The target is a bacterial DUF5615 domain-containing protein, or possibly one domain of it: MRFKTDENLHPELAEFLRENGHDALTVWDQGLRGRADSDLAAACRSERRAMVTLDVGFADIRTYTPKQFAGLVVLRVTNQSRQSILPVAAQILNLLKSEPLIGQLWVVEDSNVRVREG

The starting design is an 86-residue minibinder: MTVEELIKRIEGSPALRKRGIEEMLAERGKSLARKGKNPYYAFKYMVRVAAEEEGIEASDDEVSDLAFEIEQRARKDPELLRRLLQ

Modelled complex:
Amino acid sequence: MRFKTDENLHPELAEFLRENGHDALTVWDQGLRGRADSDLAAACRSERRAMVTLDVGFADIRTYTPKQFAGLVVLRVTNQSRQSILPVAAQILNLLKSEPLIGQLWVVEDSNVRVREG
Amino acid sequence: MTVEELIKRIEGSPALRKRGIEEMLAERGKSLARKGKNPYYAFKYMVRVAAEEEGIEASDDEVSDLAFEIEQRARKDPELLRRLLQ
């Protein structure tokens, strides 16, 4: 699957996705650092990439309608230590095997996943 | 080793900075996307080497956590970022 990870997200999360056969880009890879949230959302829509972000503003379905995206994954983790972030990435990929992400909003909290529809 | 001690060590070692920058620019793995110019990877290498030079055994998790903290600080402080990557 194709992903874009936000600039504040641990770089090894994108690397983990790539090592597991996914096409993952960071905003660093594309020179998109410091862009407004609406610009990031537009890039994800045009590139057909699921967004992975720490910004809870992307969980507002009135602002970011999930049906308009290849997927929205909002992480609500207590910290970004490697021990915390990589298991979350693994759980995202494991859940992807049985649950749709396209057009969906996933809210992931320390190994928990909640799906919201727009 | 604390993040403050690591920052001082990196600032004081041009050789460490050069090697870390070279690692940051190297392409690794199977991804079509590059690791690019993300300073995290330079700092990860620098932290690993600094720990080895001190005779400290540091796990991949510990090295990653320290490197990530340095990168987060450098992101908020352009002068610090420049000093660590010059």

The site centers on the target's H10, P11 and W28, whose rings offer surfaces to pack against. Around them lie the acidic E7, E12, E15 and D29 and a polar stretch from Q80 to Q83. The binder faces this patch mainly with helices 4 and 5 and the loop before helix 4. Every structure here is modeled, and every verdict on binding is a prediction drawn from scoring that modeled interface.

What happens with A33E in binder helix 3 and D65S in helix 5? Predicted binding is essentially unchanged. A33 only grazes the target's L25 and D29, while D65 rests against target S81 and hydrogen-bonds to the backbone of R82. Neither replacement holds a steady contact. A new salt bridge from binder R28 to target E15 may offset the loss. The starting design stays.

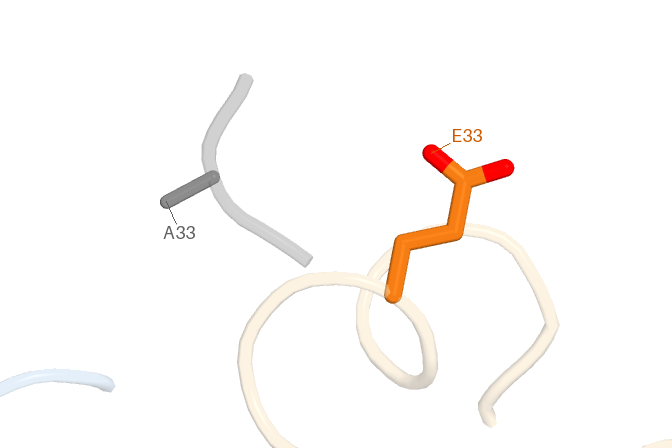
A33E, with the old binder laid onto the new pose, the old side chain gray and the new one orange; target residues, blue in the close-ups, are too distant to draw here. Throughout, dashed lines are the polar contacts of just the one model drawn; the text goes by what most predictions agree on, which may be fewer bonds.

How does the binder fare with K37R in the loop and Y41I in helix 4? It is a poorer predicted binder, and both swaps are dropped. Position 37 skims the target's W28 either way. Y41 lies against target P11 and hydrogen-bonds to its backbone and to E15, whereas isoleucine hardly reaches E15. That makes Y41I the likelier cause, though this step does not isolate it.

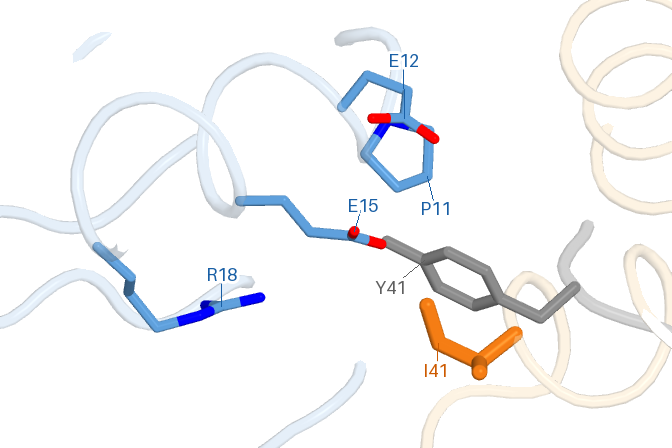
Y41I beside target P11, E12, E15 and R18.

What does G36F do in the same binder loop? Predicted binding is improved, giving a new best design so far. Glycine just brushes the target's D29, and phenylalanine finds no lasting partner in this model, so direct contacts do not explain the gain. The effect may be indirect, since binder R28 now pairs with target E15 and binder Y41 meets target E12.

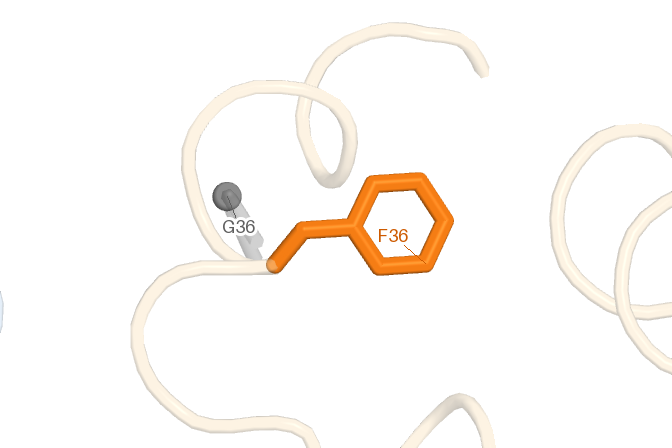
G36F, with the old binder laid onto the new pose and no target residue near enough to draw.

What if K37R comes with E71F in binder helix 5? The pair is predicted to be advantageous, and both are kept. R37, like the lysine, only skirts the target's W28 and D29. Position 71 goes from a glutamate at the edge of target W28 to a ring lying against both P11 and W28. Covering these nonpolar surfaces plausibly helps, although the swaps share the credit.

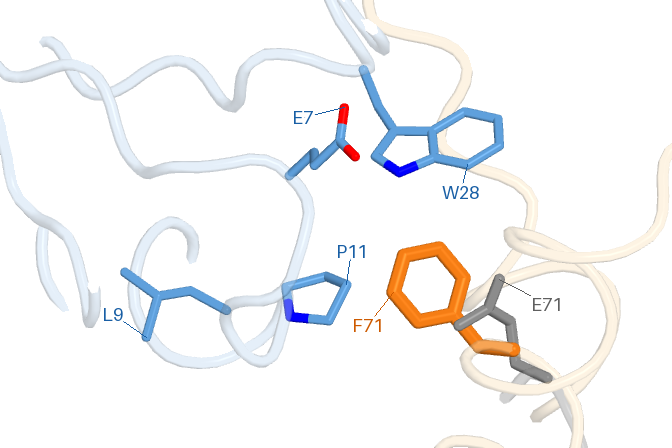
E71F with target E7, L9, P11 and W28.

How about P39V, at the start of binder helix 4? This is inferior by the score, so proline stays. Both side chains touch the target's W28, but with valine, target E15 loses its salt bridge to binder R28 and its hydrogen bond to binder Y41. Proline's rigid backbone may help hold this region in position.

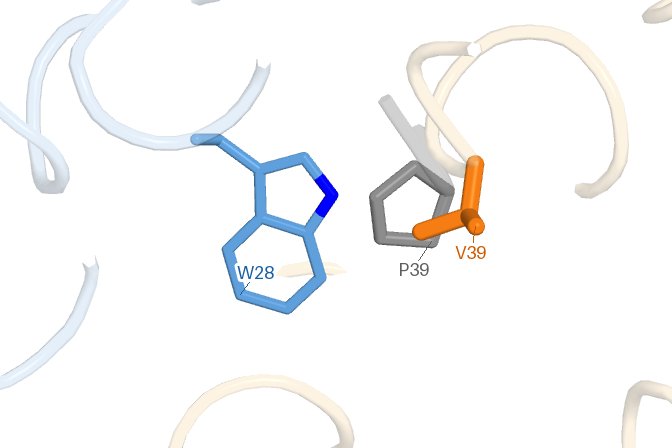
P39V next to target W28.

What comes of adding a hydroxyl in binder helix 5, with F68Y? Predicted binding is sharply reduced, and F68 remains. Tyrosine keeps phenylalanine's packing against the target's H10, P11 and Q80, and even adds hydrogen bonds to Q80 and the backbone of N8. The contacts alone do not explain the drop. Perhaps burying the hydroxyl costs more than those bonds repay.

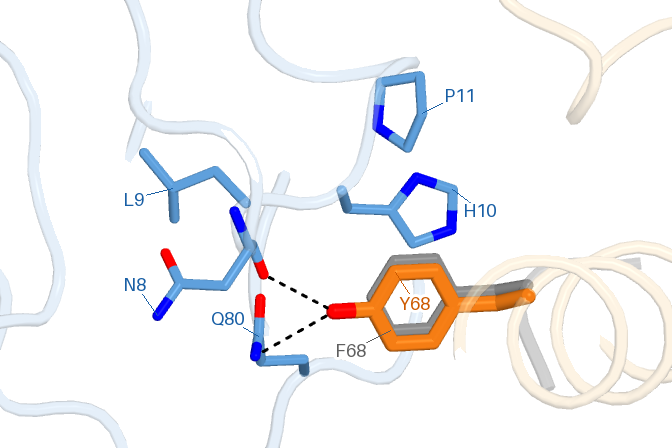
F68Y among target N8, L9, H10, P11 and Q80.

And a flexible amide at that position, F68Q? The swap is predicted to be severely damaging and is discarded. Glutamine still meets the target's H10 but lets go of P11 and Q80. Binder Y41 also loses its hold on P11, and binder S64 its hydrogen bond to H10, suggesting that the phenyl ring supports the contacts around it.

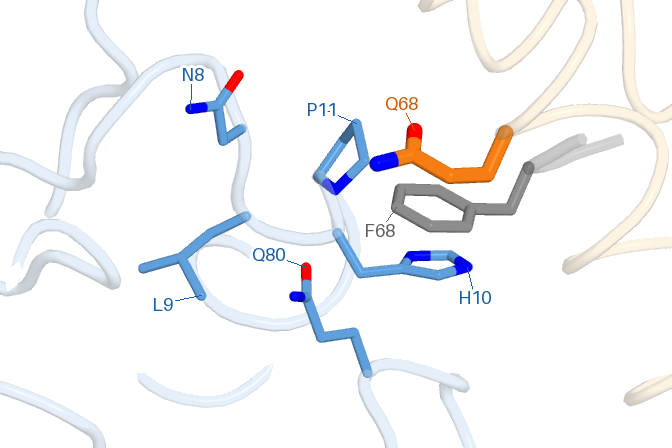
F68Q among target N8, L9, H10, P11 and Q80.

What does removing a hydroxyl do in binder helix 4, with Y41F? The result is a better predicted binder and becomes the best design so far. The ring stays against the target's P11 and E15, while tyrosine's hydrogen bonds and its contact with E12 disappear. Binder R37 gains a backbone hydrogen bond to target D29. The ring appears to matter more here than the hydroxyl.

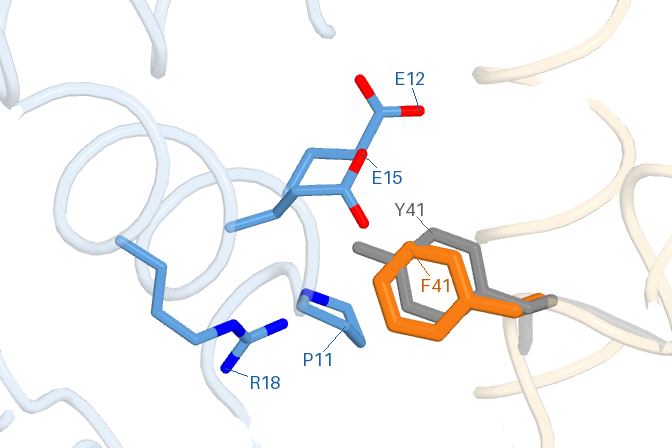
Y41F beside target P11, E12, E15 and R18.

What follows from R37D in the binder's loop and R75H in helix 5? Predicted binding is reduced, so both arginines stay. D37 gives up R37's hydrogen bonding with the target's D29. H75 hydrogen-bonds to target E7 and N8 and still touches W28, but lacks R75's salt bridge to E7. Binder F36, which by now rests on target R18 and L25, loses those contacts. Making the binder more negative near acidic residues may be the problem, though neither swap is tested alone.

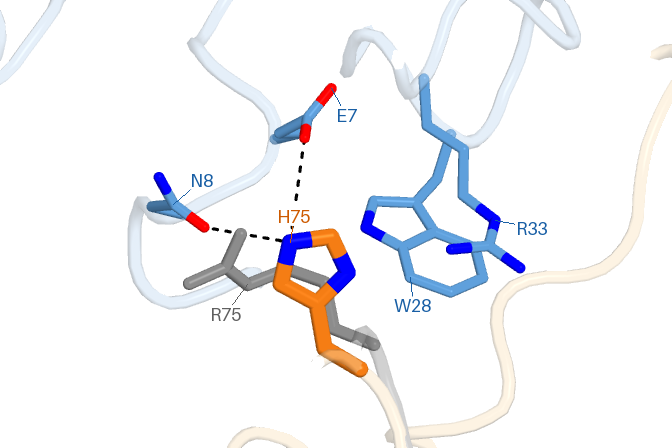
R75H with target E7, N8, W28 and R33.

How does S64Q play out in binder helix 5? It is far inferior by the score and is not kept. Serine hydrogen-bonds to the target's H10 and E12. Glutamine trades those bonds for one to R82, lying against E12 and R82, and binder D61 stops packing against target Q83. A short side chain seems to place its polar group at a distance that a longer one overshoots.

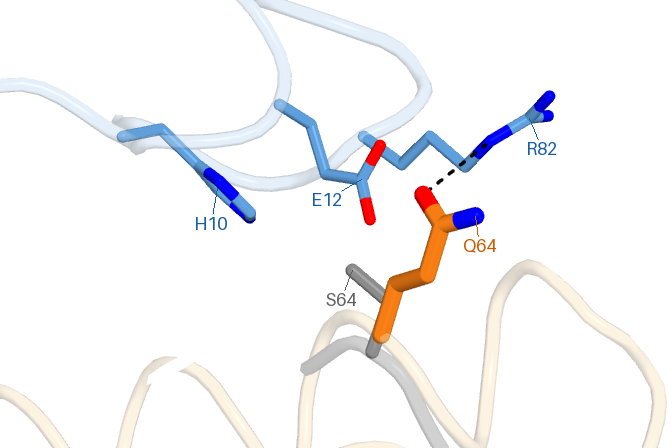
S64Q near target H10, E12 and R82.

What about L32F in binder helix 3, together with F41Y in helix 4? The combination is superior by the score, and both swaps carry forward. F32 lightly brushes the target's E15 and R18, where leucine has no stable contact. Y41 recovers its hydrogen bonds to target E15 and the P11 backbone. Since Y41F alone is favored in the earlier step, F32 or its pairing with tyrosine may be responsible, but this step cannot separate them.

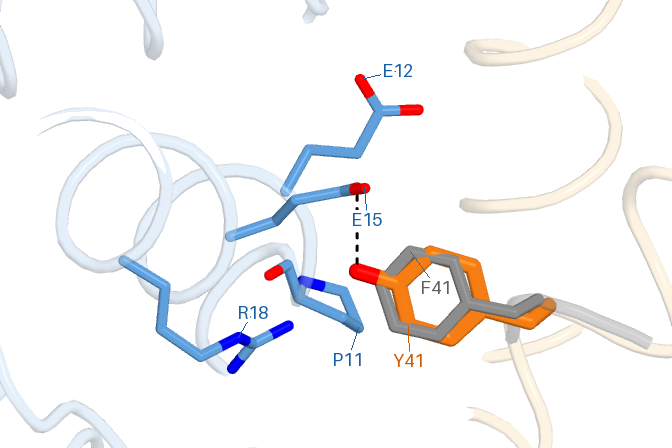
F41Y beside target P11, E12, E15 and R18.

What does a charge do in the binder's loop, with F36R? The swap is predicted to be damaging, and F36 is retained. In the best design so far, its ring spans the target's R18, L25 and D29. Arginine instead forms a salt bridge with E15, and binder N38 loses its backbone hydrogen bond to target D29. The new charge pair apparently does not make up for a less well seated loop.

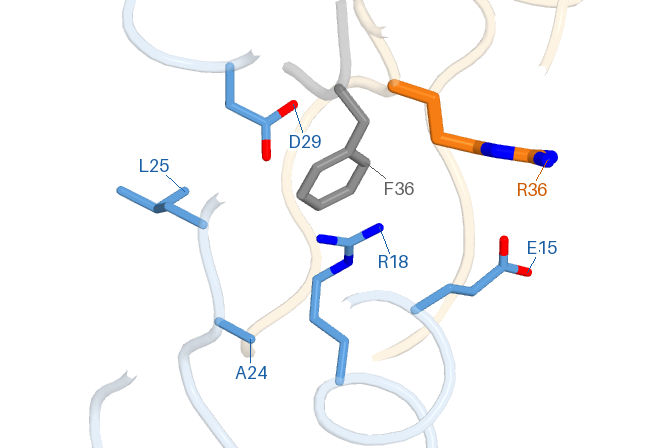
F36R with target E15, R18, A24, L25 and D29.

How do I21A in binder helix 2 and A33S in helix 3 turn out? They give a much poorer predicted binder and are set aside. Neither position steadily touches the target before or after. Even so, binder R28 loses its salt bridge to target E15, and binder F36 leaves target R18 and L25. Shrinking the isoleucine may disturb the binder's own packing, though A33S could also contribute.

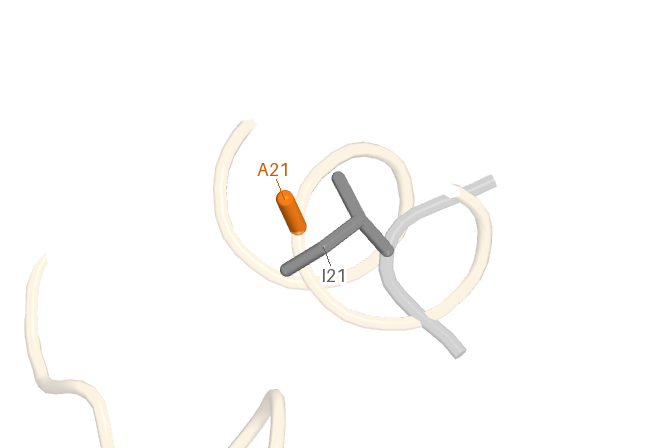
I21A, with no target residue near enough to draw.

What is the effect of N38M in the binder's loop? Predicted binding is reduced, so asparagine stays. Methionine keeps the contacts with the target's P11 and W28 and adds T26, but the backbone hydrogen bond to D29 is gone. Asparagine may favor a loop shape that is worth more than the added packing.

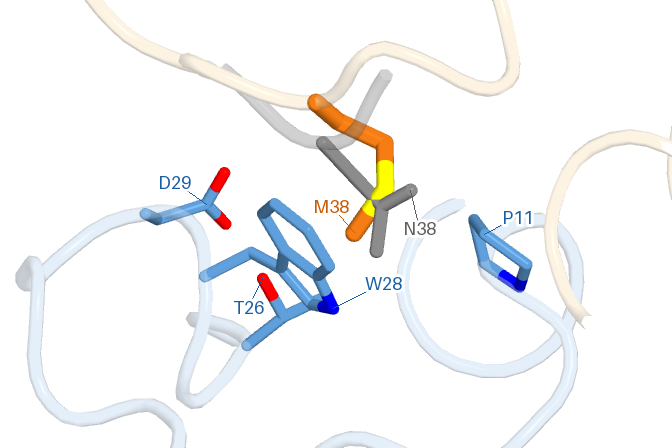
N38M with target P11, T26, W28 and D29.

What about a smaller nonpolar residue in that loop, F36V? It is predicted to be tolerated, with no clear gain, so F36 stays. Valine only grazes the target's R18 and D29 and leaves L25, which binder K35 now touches. Taken with F36R, this suggests that a nonpolar side chain suits position 36 without needing to be aromatic.

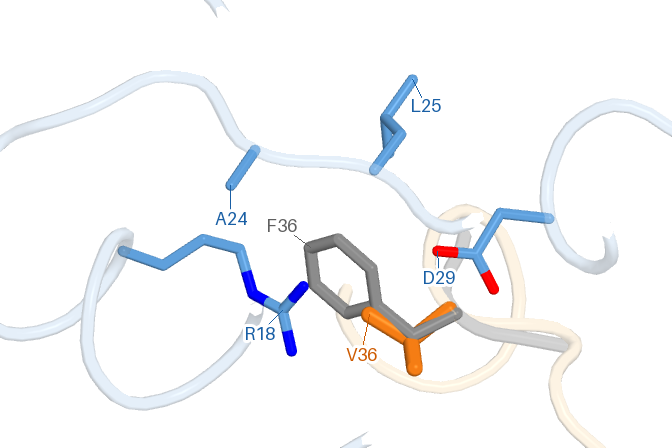
F36V with target R18, A24, L25 and D29.

How does a larger ring fare in binder helix 5, with F68W? Predicted binding is greatly reduced, and the swap is dropped. Tryptophan touches the target's L9, H10, P11 and Q80, just as phenylalanine does, but binder S64 loses its hydrogen bond to H10. Alongside tyrosine and glutamine, it points to a snug space that accepts neither extra bulk nor polarity.

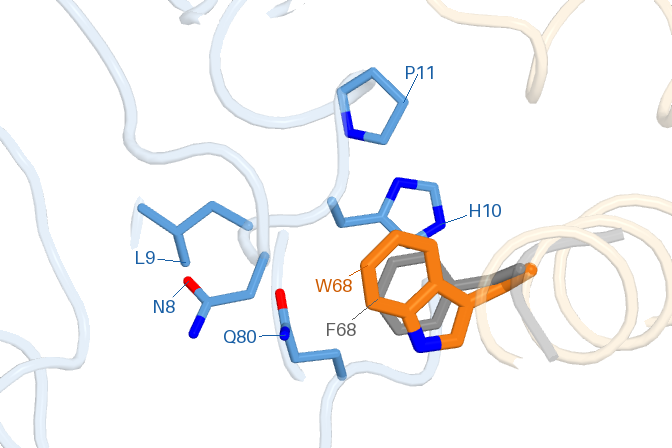
F68W among target N8, L9, H10, P11 and Q80.

The best design overall, a far better predicted binder than the start, carries L32F, G36F, K37R and E71F: MTVEELIKRIEGSPALRKRGIEEMLAERGKSFARKFRNPYYAFKYMVRVAAEEEGIEASDDEVSDLAFEIFQRARKDPELLRRLLQ

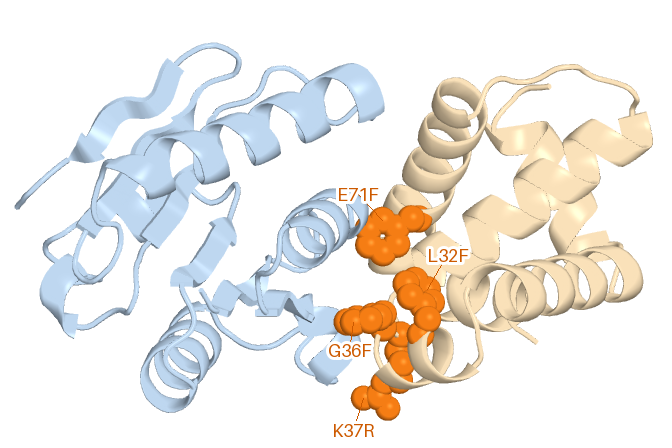
The whole final complex, with the target pale blue, the binder pale orange and the side chains that differ from the start as orange spheres.

Against this target, the predictions favor rings over the central patch. Binder F68 covers target H10 and P11, and every replacement tried there is heavily penalized. Position 41 suits phenylalanine or tyrosine against target P11 and E15. Binder P39 and F71 lie against target W28, though F71 is only tested as part of a pair, as are F32 and R37. At the rim, position 36 favors a nonpolar side chain.

Around those rings, the predictions favor short polar residues and positive charge. Binder S64 bonds to target H10 and E12, the loop backbone at R37 and N38 reaches target D29, and R75 sits by target N8 and W28. Binder R28, K44 and D61 form salt bridges with target E15, E12 and R82 respectively, and Y40 adds another ring over the central patch, but these are never varied. The changes to avoid are extra bulk or polarity at 68, a longer side chain at 64, arginine at 36, methionine at 38, valine at 39, and stripping positive charge from 37 and 75 together. Even swaps away from the interface, such as I21A with A33S, can cost a great deal of predicted binding.